Side-chain swaps in a minibinder against rat T-cell ecto-ADP-ribosyltransferase 2

The target was the TR mART core domain of rat T-cell ecto-ADP-ribosyltransferase 2.

Target sequence: AKLKVAWEEAKKRWNNIKPSRSYPKGFNDFHGTALVAYTGSIAVDFNRAVREFKENPGQFHYKAFHYYLTRALQLLSNGDCHSVYRGTKTRFHYTGAGSVRFGQFTSSSLSKKVAQSQEFFSDHGTLFIIKTCLGVYIKEFSFRPDQEEVLIPGYEVYQKVRTQGYNEIFLDSPKRKK

Starting binder sequence: MSKKYFSKEFINELVDEAIKLIRKEKGEKKKFTKKDLDKIYDFIKIFLIQLLGKPENEDIDDPIDLSNKKKVKYLKKYVVEVAAERFN

This is the structural model for those sequences.
């Protein structure tokens, strides 16, 4: 029910956006609707459901949404890289060894100010400074276009990781292919 | 046994199951090139990573417990169906 309502709201917004440009071959209304929906109220519940999948896979009710969101990013990816920022409310600790990935869809912003806002960042959190080449700038789809959101797929690997101070982590040298 | 990444054997099993599902729908004569198989493999791998990846507060992947047959059955069904849909 909550997903159904969020989907219908996103579909309405997508239908208003759709005429304003062309889209890659294979991109359809489900991809567009999924991107819009992810920028709205359902993202928190969706991301939590994905994190809980391995413990309760039979309770995962976002299968189609997850698939279309994954495909939407793949279809819109054009090889462009972005320097982006992500603030968190909890502290991330990097052990100093090897490459990393987020493992799940990860919102970021072109704006450091947005990423450091109280909505996303706290004194006990981490600021990620990220060079993403698989992330997609999704402002045109967003209920919150002022966030200048770049959505990063969870599988993007960063081969160079550096910490600075107590709360900054730089993610760089992303693999260009999945 | 704890693994950071899913084994090639596990992923190839899912590729084979996805191919079987595609052939059931499109016909037993449907052919797949080496390039096709590599694309299916890569899609399944990234889909598993996004589905089973750890939250940002951990520095290694912790895949689903592969000895738990019920959980593995649900995982396989979902991933195989999605892969078949993608490459059908």
């Amino acid at each position: 029910a909550k997903l159904k309502v969020a989907w219908e709201e996103a579909k309405k917004r997508w239908n208003n956006i759709k005429p304003s440009r062309s889209y890659p071959k294979g991109f359809n209304d489900f991809h567009g609707t999924a991107l819009v929906a992810y920028t709205g109220s359902i993202a928190v519940d969706f991301n939590r459901a994905v994190r809980e999948f391995k413990e309760n896979p039979g309770q995962f009710h976002y299968k189609a949404f997850h698939y279309y969101l994954t495909r939407a990013l793949q279809l819109l990816s054009n090889g462009d890289c972005h320097s982006v920022y992500r603030g968190t409310k909890t502290r991330f600790h990097y052990t100093g060894a090897g490459s990393v990935r987020f493992g799940q869809f990860t919102s970021s912003s072109l704006s450091k100010k947005v990423a450091q806002s109280q909505e996303f960042f706290s004194d006990h959190g981490t600021l990620f400074i990220i060079k993403t080449c698989l992330g997609v700038y999704i402002k045109e789809f967003s209920f919150r276009p002022d966030q200048e959101e770049v959505l990063i797929p969870g599988y993007e690997v960063y081969q160079k990781v550096r910490t600075q101070g107590y709360n900054e982590i730089f993610l760089d040298s992303p693999k260009r292919k999945k | 046994m704890s693994k950071k990444y899913f084994s090639k054997e596990f992923i190839n099993e899912l590729v084979d199951e996805a191919i079987k599902l595609i052939r059931k729908e499109k016909g037993e004569k449907k052919k797949f090139t080496k390039k096709d198989l590599d694309k299916i493999y890569d899609f399944i791998k990234i889909f598993l990573i996004q589905l089973l990846g750890k939250p940002e507060n951990e520095d290694i992947d912790d895949p689903i417990d592969l000895s738990n047959k019920k959980k593995v059955k649900y995982l396989k069904k979902y991933v195989v169906e999605v892969a078949a849909e993608r490459f059908n």

All structures and binding effects described here were computed, not measured.

The first design made the swap E85->K in the binder's third helix, where the glutamate lay against target Y67. It was predicted to improve binding greatly and became the parent sequence. The lysine also lay against Y67 and formed no salt bridge, so the contacts did not explain the gain. The reversed charge may have suited the wider surroundings.

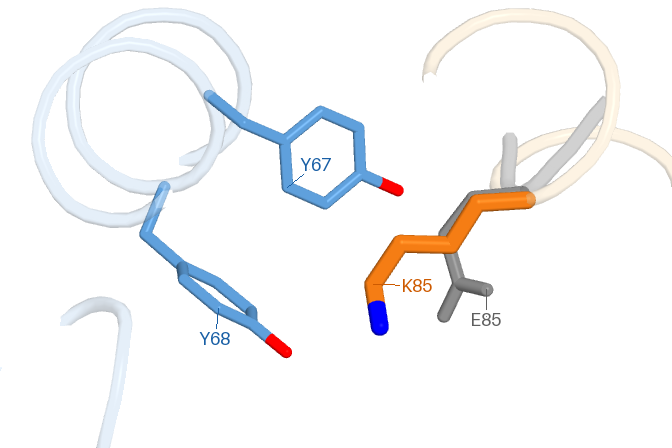
E85->K beside target Y67 and Y68, with the old side chain in gray, the new one in orange and target residues in blue. Only one of the repeated predictions is pictured each time, with dashes for its possible hydrogen bonds; only those that persist from model to model count as bonds in the text.

Next door, R86->L replaced an arginine that touched the similarly charged target R71. Predicted binding was essentially unchanged, and the parent sequence was kept. Leucine still touched R71, which suggested that the pairing of positive charges had cost little.

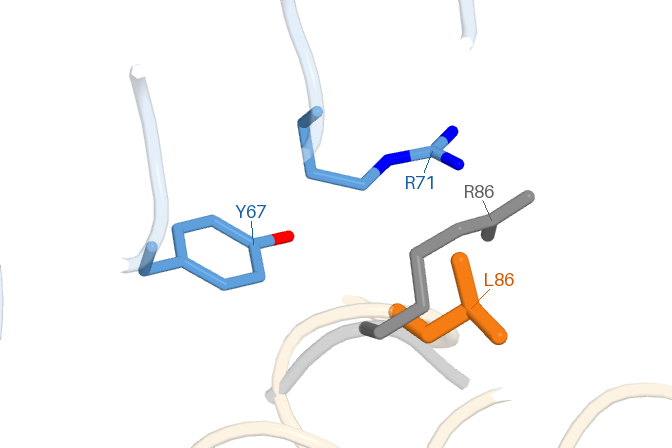
R86->L with target Y67 and R71.

In the second helix, K45->E reversed the charge of a residue with no steady target contact. This design was predicted to impair binding and was dropped, although both the glutamate and binder D42 formed salt bridges with target K178. Exposed ion pairs often yield little because water competes for them, but the loss itself had no evident cause.

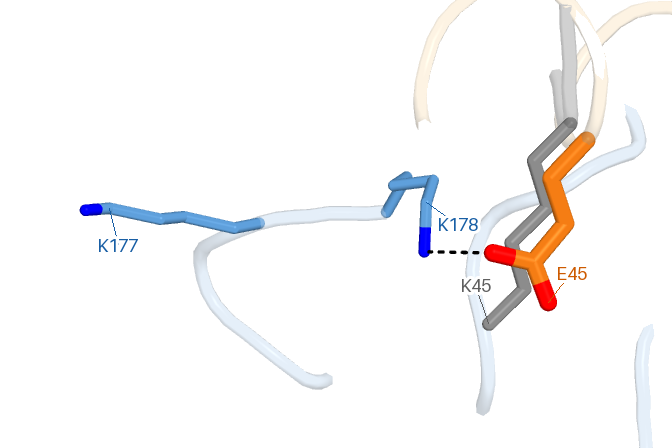
K45->E with target K177 and K178.

Y74->W enlarged a third-helix ring that rested on target loop residues P57 and G58. The swap was predicted to destabilize the complex severely, and the binder could not be placed reliably. The bulkier indole may not have fitted so close to the loop's backbone.

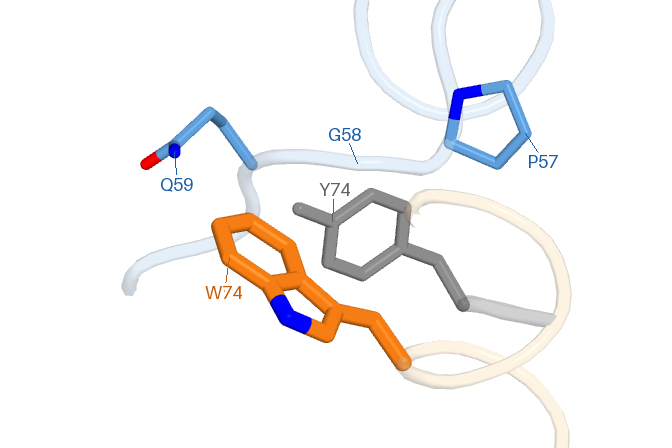
Y74->W with target P57, G58 and Q59.

Another third-helix design paired K71->Q with R86->L, whose old side chains touched target P57 and R71, respectively. It was predicted to impair binding greatly, leaving no dependable model of the complex. Since R86->L alone had been neutral, suspicion fell on K71->Q. The lysine had formed a salt bridge with target E55 in the starting design, so its charge may have mattered.

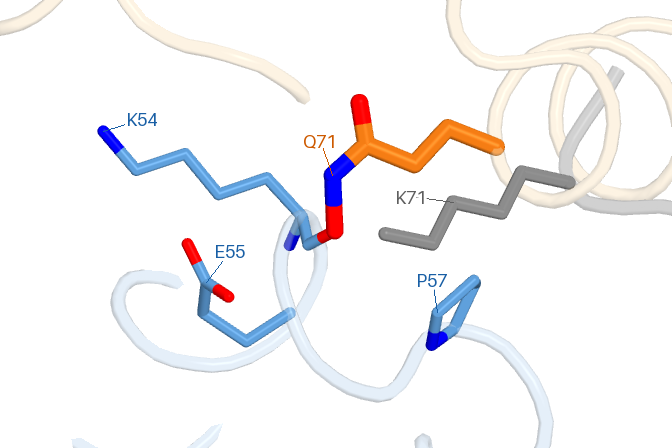
K71->Q with target K54, E55 and P57.

K54->M, in a binder loop, came with V82->S and R86->Y in the third helix. The lysine's backbone had hydrogen-bonded to target R101, while the valine touched target Y67 and the arginine target R71. Together the swaps were predicted to stabilize the complex slightly, and all three entered the parent sequence. Methionine only grazed R101, serine stayed against Y67, and tyrosine lay on R71 with its backbone bonded to Y67. Binder K85 also gained a hydrogen bond to target Y68. These polar contacts may have helped, but no single swap could be credited.

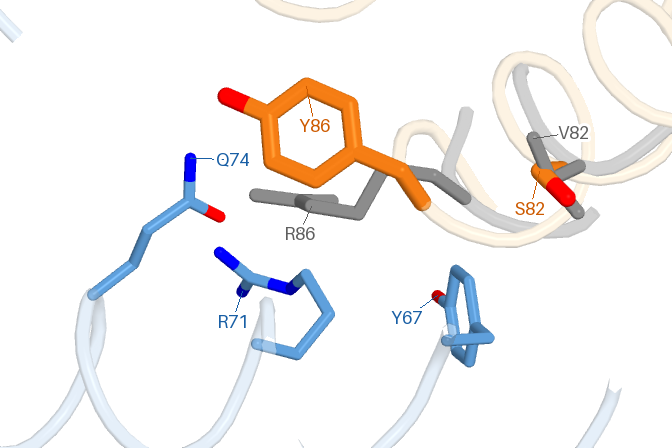
R86->Y and V82->S with target Y67, R71 and Q74.

The next design combined I49->E in the second helix with Y74->S and Y78->E in the third. The isoleucine had touched target R101 and Y155, and binder Y74 had covered target P57 and G58. Binder Y78 had nestled among target F53, F60, K63 and H66, hydrogen-bonding to H66 and the K63 backbone. The combination was predicted to destabilize the complex greatly, and no trustworthy bound arrangement emerged. Stripping so much nonpolar surface from the interface was the likely cause.

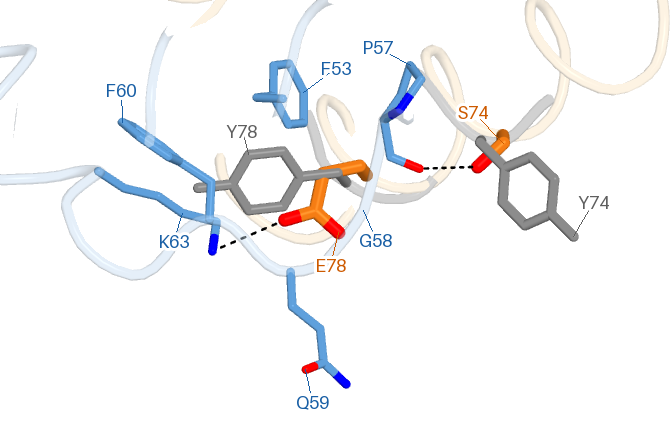
Y78->E and Y74->S near target F53, P57, G58, F60 and K63, with the old binder overlaid on the new pose.

G53->H added a side chain to a binder loop position that only brushed target G103. The predicted effect was negligible, and the swap was not retained. Histidine touched target V50 and R51 and hydrogen-bonded to the backbones of V50 and G103. Lost contacts with target K54 and F60 may have offset these gains.

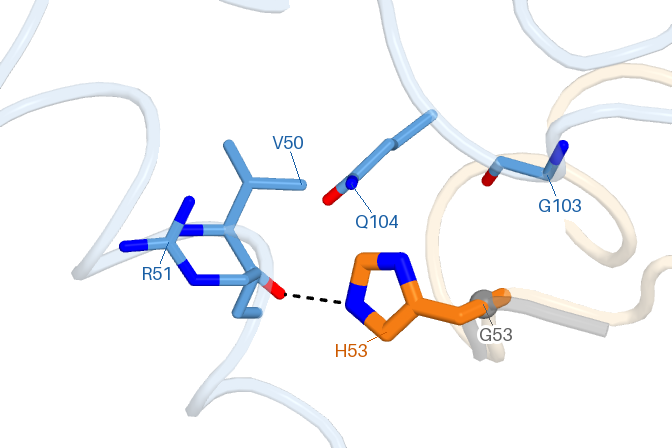
G53->H with target V50, R51, G103 and Q104.

Y78->E then appeared alongside I46->Q in the second helix and P55->V in the loop. The tyrosine had occupied its site among target F53, F60, K63 and H66, the isoleucine had leaned on target Y155, and the proline had skimmed target R101. This design was predicted to impair binding severely, and the binder's placement was uncertain. Its overlap with the earlier Y78->E design pointed to the loss of that ring, although neither design isolated it.

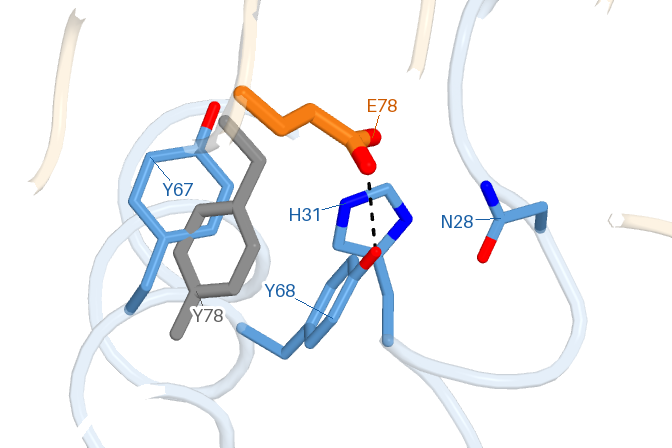
Y78->E with target N28, H31, Y67 and Y68, the old binder superimposed on the new pose.

F47->M replaced a second-helix ring that contacted target H66, Y67 and T70, while E56->D shortened a loop residue at the fringe of target S99 and R101. The pair was predicted to improve binding slightly and was carried into the parent sequence. Methionine touched only H66, and aspartate remained peripheral. However, binder F43 now reached target R71, binder Q50 reached H66, and binder Y78 bonded to the Y67 backbone. A flexible methionine may have let its neighbors settle, though the two swaps were not tested separately.

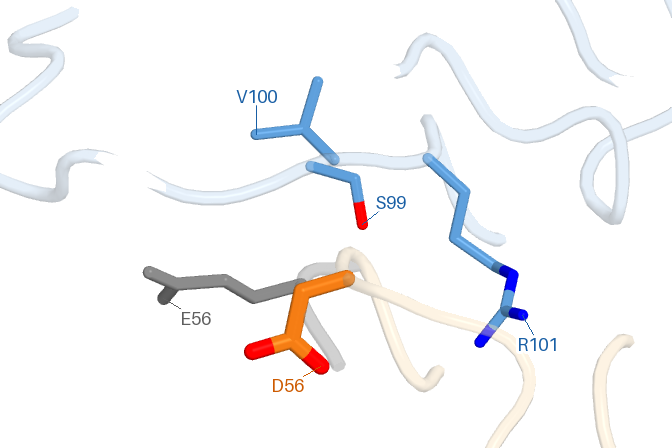
E56->D with target S99, V100 and R101.

I46->L and Q50->S in the second helix were joined by K71->N in the third. The isoleucine had touched target Y155, and the glutamine had touched target H66 and Y155 while hydrogen-bonding to T70. The lysine had lain against target E55 and P57, forming a salt bridge with E55 and a hydrogen bond to its backbone. The design was predicted to destabilize the complex and was set aside. Leucine kept the Y155 contact, serine bonded only to H66, and asparagine kept the backbone bond but lost the salt bridge. That loss was a plausible contributor, as with K71->Q.

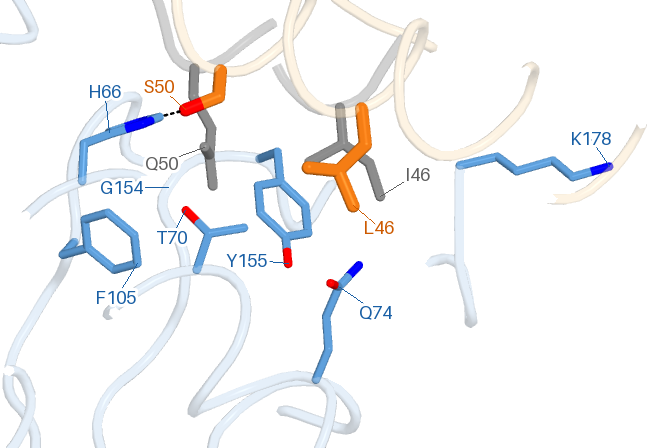
Q50->S and I46->L with target residues including H66, T70, F105 and Y155.

In the third helix, L75->F altered a contact with target F53, and Y86->A removed the ring lying on target R71. These swaps were predicted to impair binding slightly and were not kept. Phenylalanine still met F53, and alanine touched target Y67 and R71, but binder K71 lost its salt bridge and binder Y78 no longer pressed against target H66. The larger residue at position 75 may have nudged those neighbors.

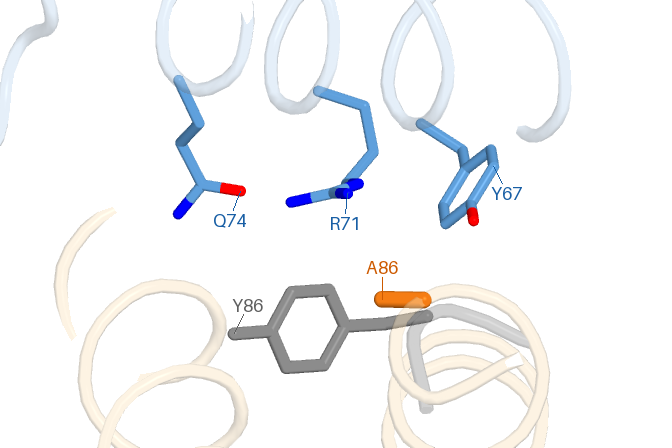
Y86->A with target Y67, R71 and Q74.

L51->W changed a second-helix leucine seated against target F53 and H66. It was predicted to destabilize the complex greatly, with no reliable binding geometry. The space that held leucine was probably too small for tryptophan.

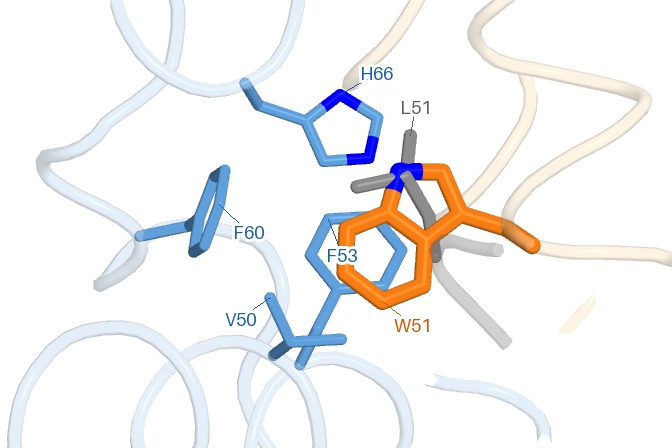
L51->W with target V50, F53, F60 and H66.

Y86->I exchanged the tyrosine that lay on target R71 and bonded through its backbone to target Y67. Predicted stability hardly moved, so the parent sequence stood. Isoleucine kept the R71 contact without the hydrogen bond, suggesting that this position did not require an aromatic ring.

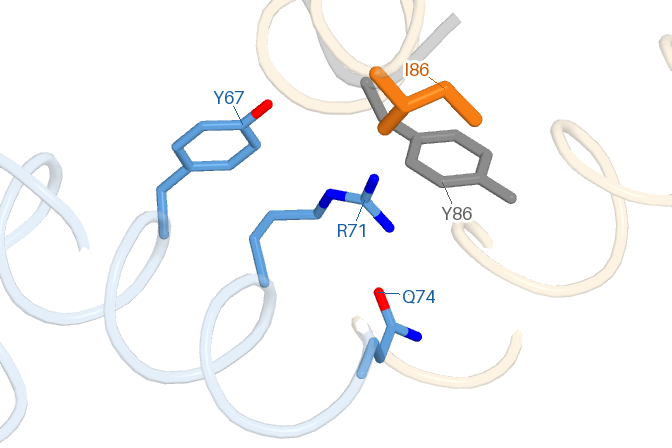
Y86->I with target Y67, R71 and Q74.

L52->Q, at the end of the second helix, was combined with P55->H in the loop. The old residues made only glancing contact with target K54 and R101, respectively. The design was predicted to impair binding greatly, and no credible complex was obtained. Such light contacts did not explain the loss; the leucine or proline may instead have supported the binder's own shape.

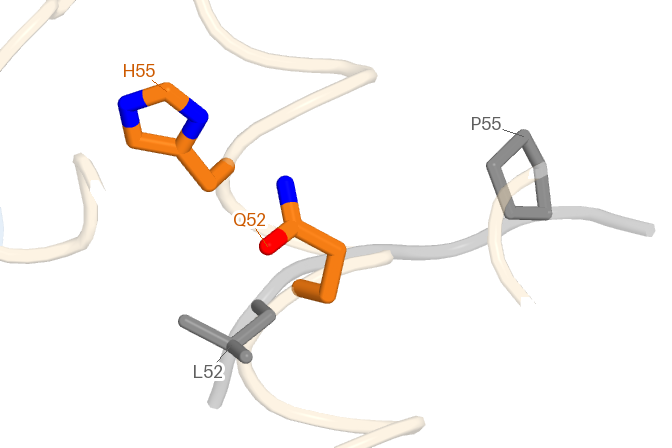
P55->H and L52->Q, with the old binder overlaid on the new pose.

Q50->S returned with the loop swap N57->D. The glutamine had engaged target H66, T70 and Y155, whereas the asparagine had no consistent partner. Binding was predicted to stay about level, and neither swap was adopted. Serine again bonded to H66, and aspartate touched target H93 and bonded to its backbone. Unless that contact masked a penalty, serine was tolerated, making I46->L or K71->N the likelier source of the earlier decline.

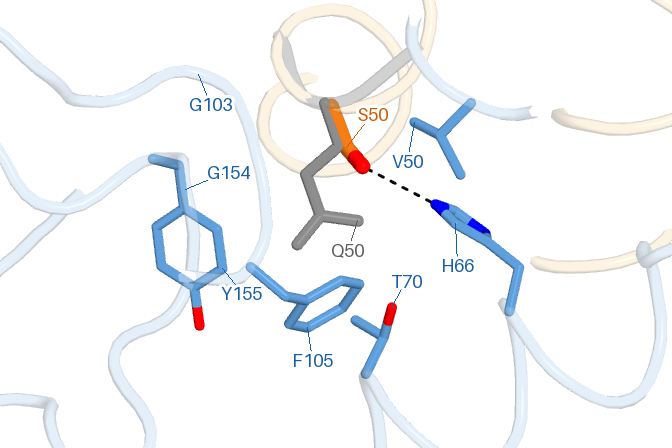
Q50->S with target residues including H66, T70, G154 and Y155.

L75->I moved the branch point of the third-helix side chain touching target F53. It was predicted to leave stability much the same, and leucine was retained. Isoleucine reached both F53 and target P57, while some binder contacts with target H66 and E55 lapsed, perhaps an even trade.

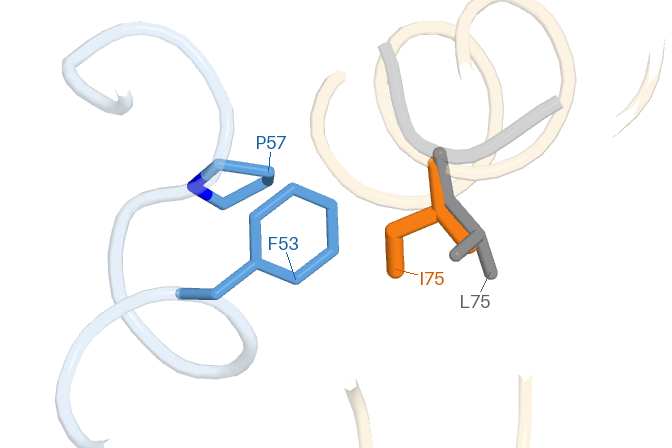
L75->I with target F53 and P57.

The best design overall carried F47->M, K54->M, E56->D, V82->S, E85->K and R86->Y, and was predicted to bind far better than the starting sequence, with a confidently modelled interface.

Its sequence: MSKKYFSKEFINELVDEAIKLIRKEKGEKKKFTKKDLDKIYDFIKIMLIQLLGMPDNEDIDDPIDLSNKKKVKYLKKYVVESAAKYFN

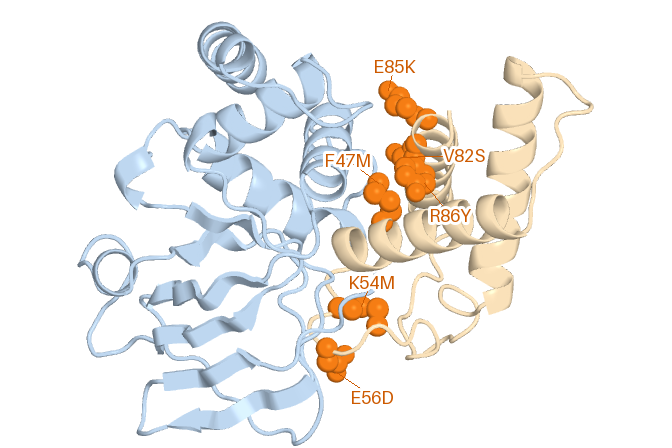
The whole final complex, with the target in pale blue, the binder in pale orange and side chains that differ from the start as orange spheres.

Against this target, the predictions favored a largely nonpolar face built from two binder helices. On the second helix, hydrophobic I46 and I49 covered target Y155, medium-sized M47 and L51 met the patch at target H66 and F53, and aromatic F43 lay against target Y67 and R71. Binder position 50 appeared to accept either glutamine or serine as a hydrogen-bonding residue. On the third helix, the predictions favored tyrosines at 74 and 78, leucine or isoleucine at 75, and lysine at 71 opposite target E55. Lysine in place of glutamate at 85 gave the clearest single gain, whereas position 86 tolerated varied side chains.

The predictions argued against tryptophan at binder positions 51 and 74 and glutamate at 45. Less directly, because the swaps came in groups, they also argued against neutralizing K71, making Y78 acidic, or replacing L52 and P55 together with polar residues. Added hydrogen bonds and salt bridges at the rim were not enough to improve predicted binding.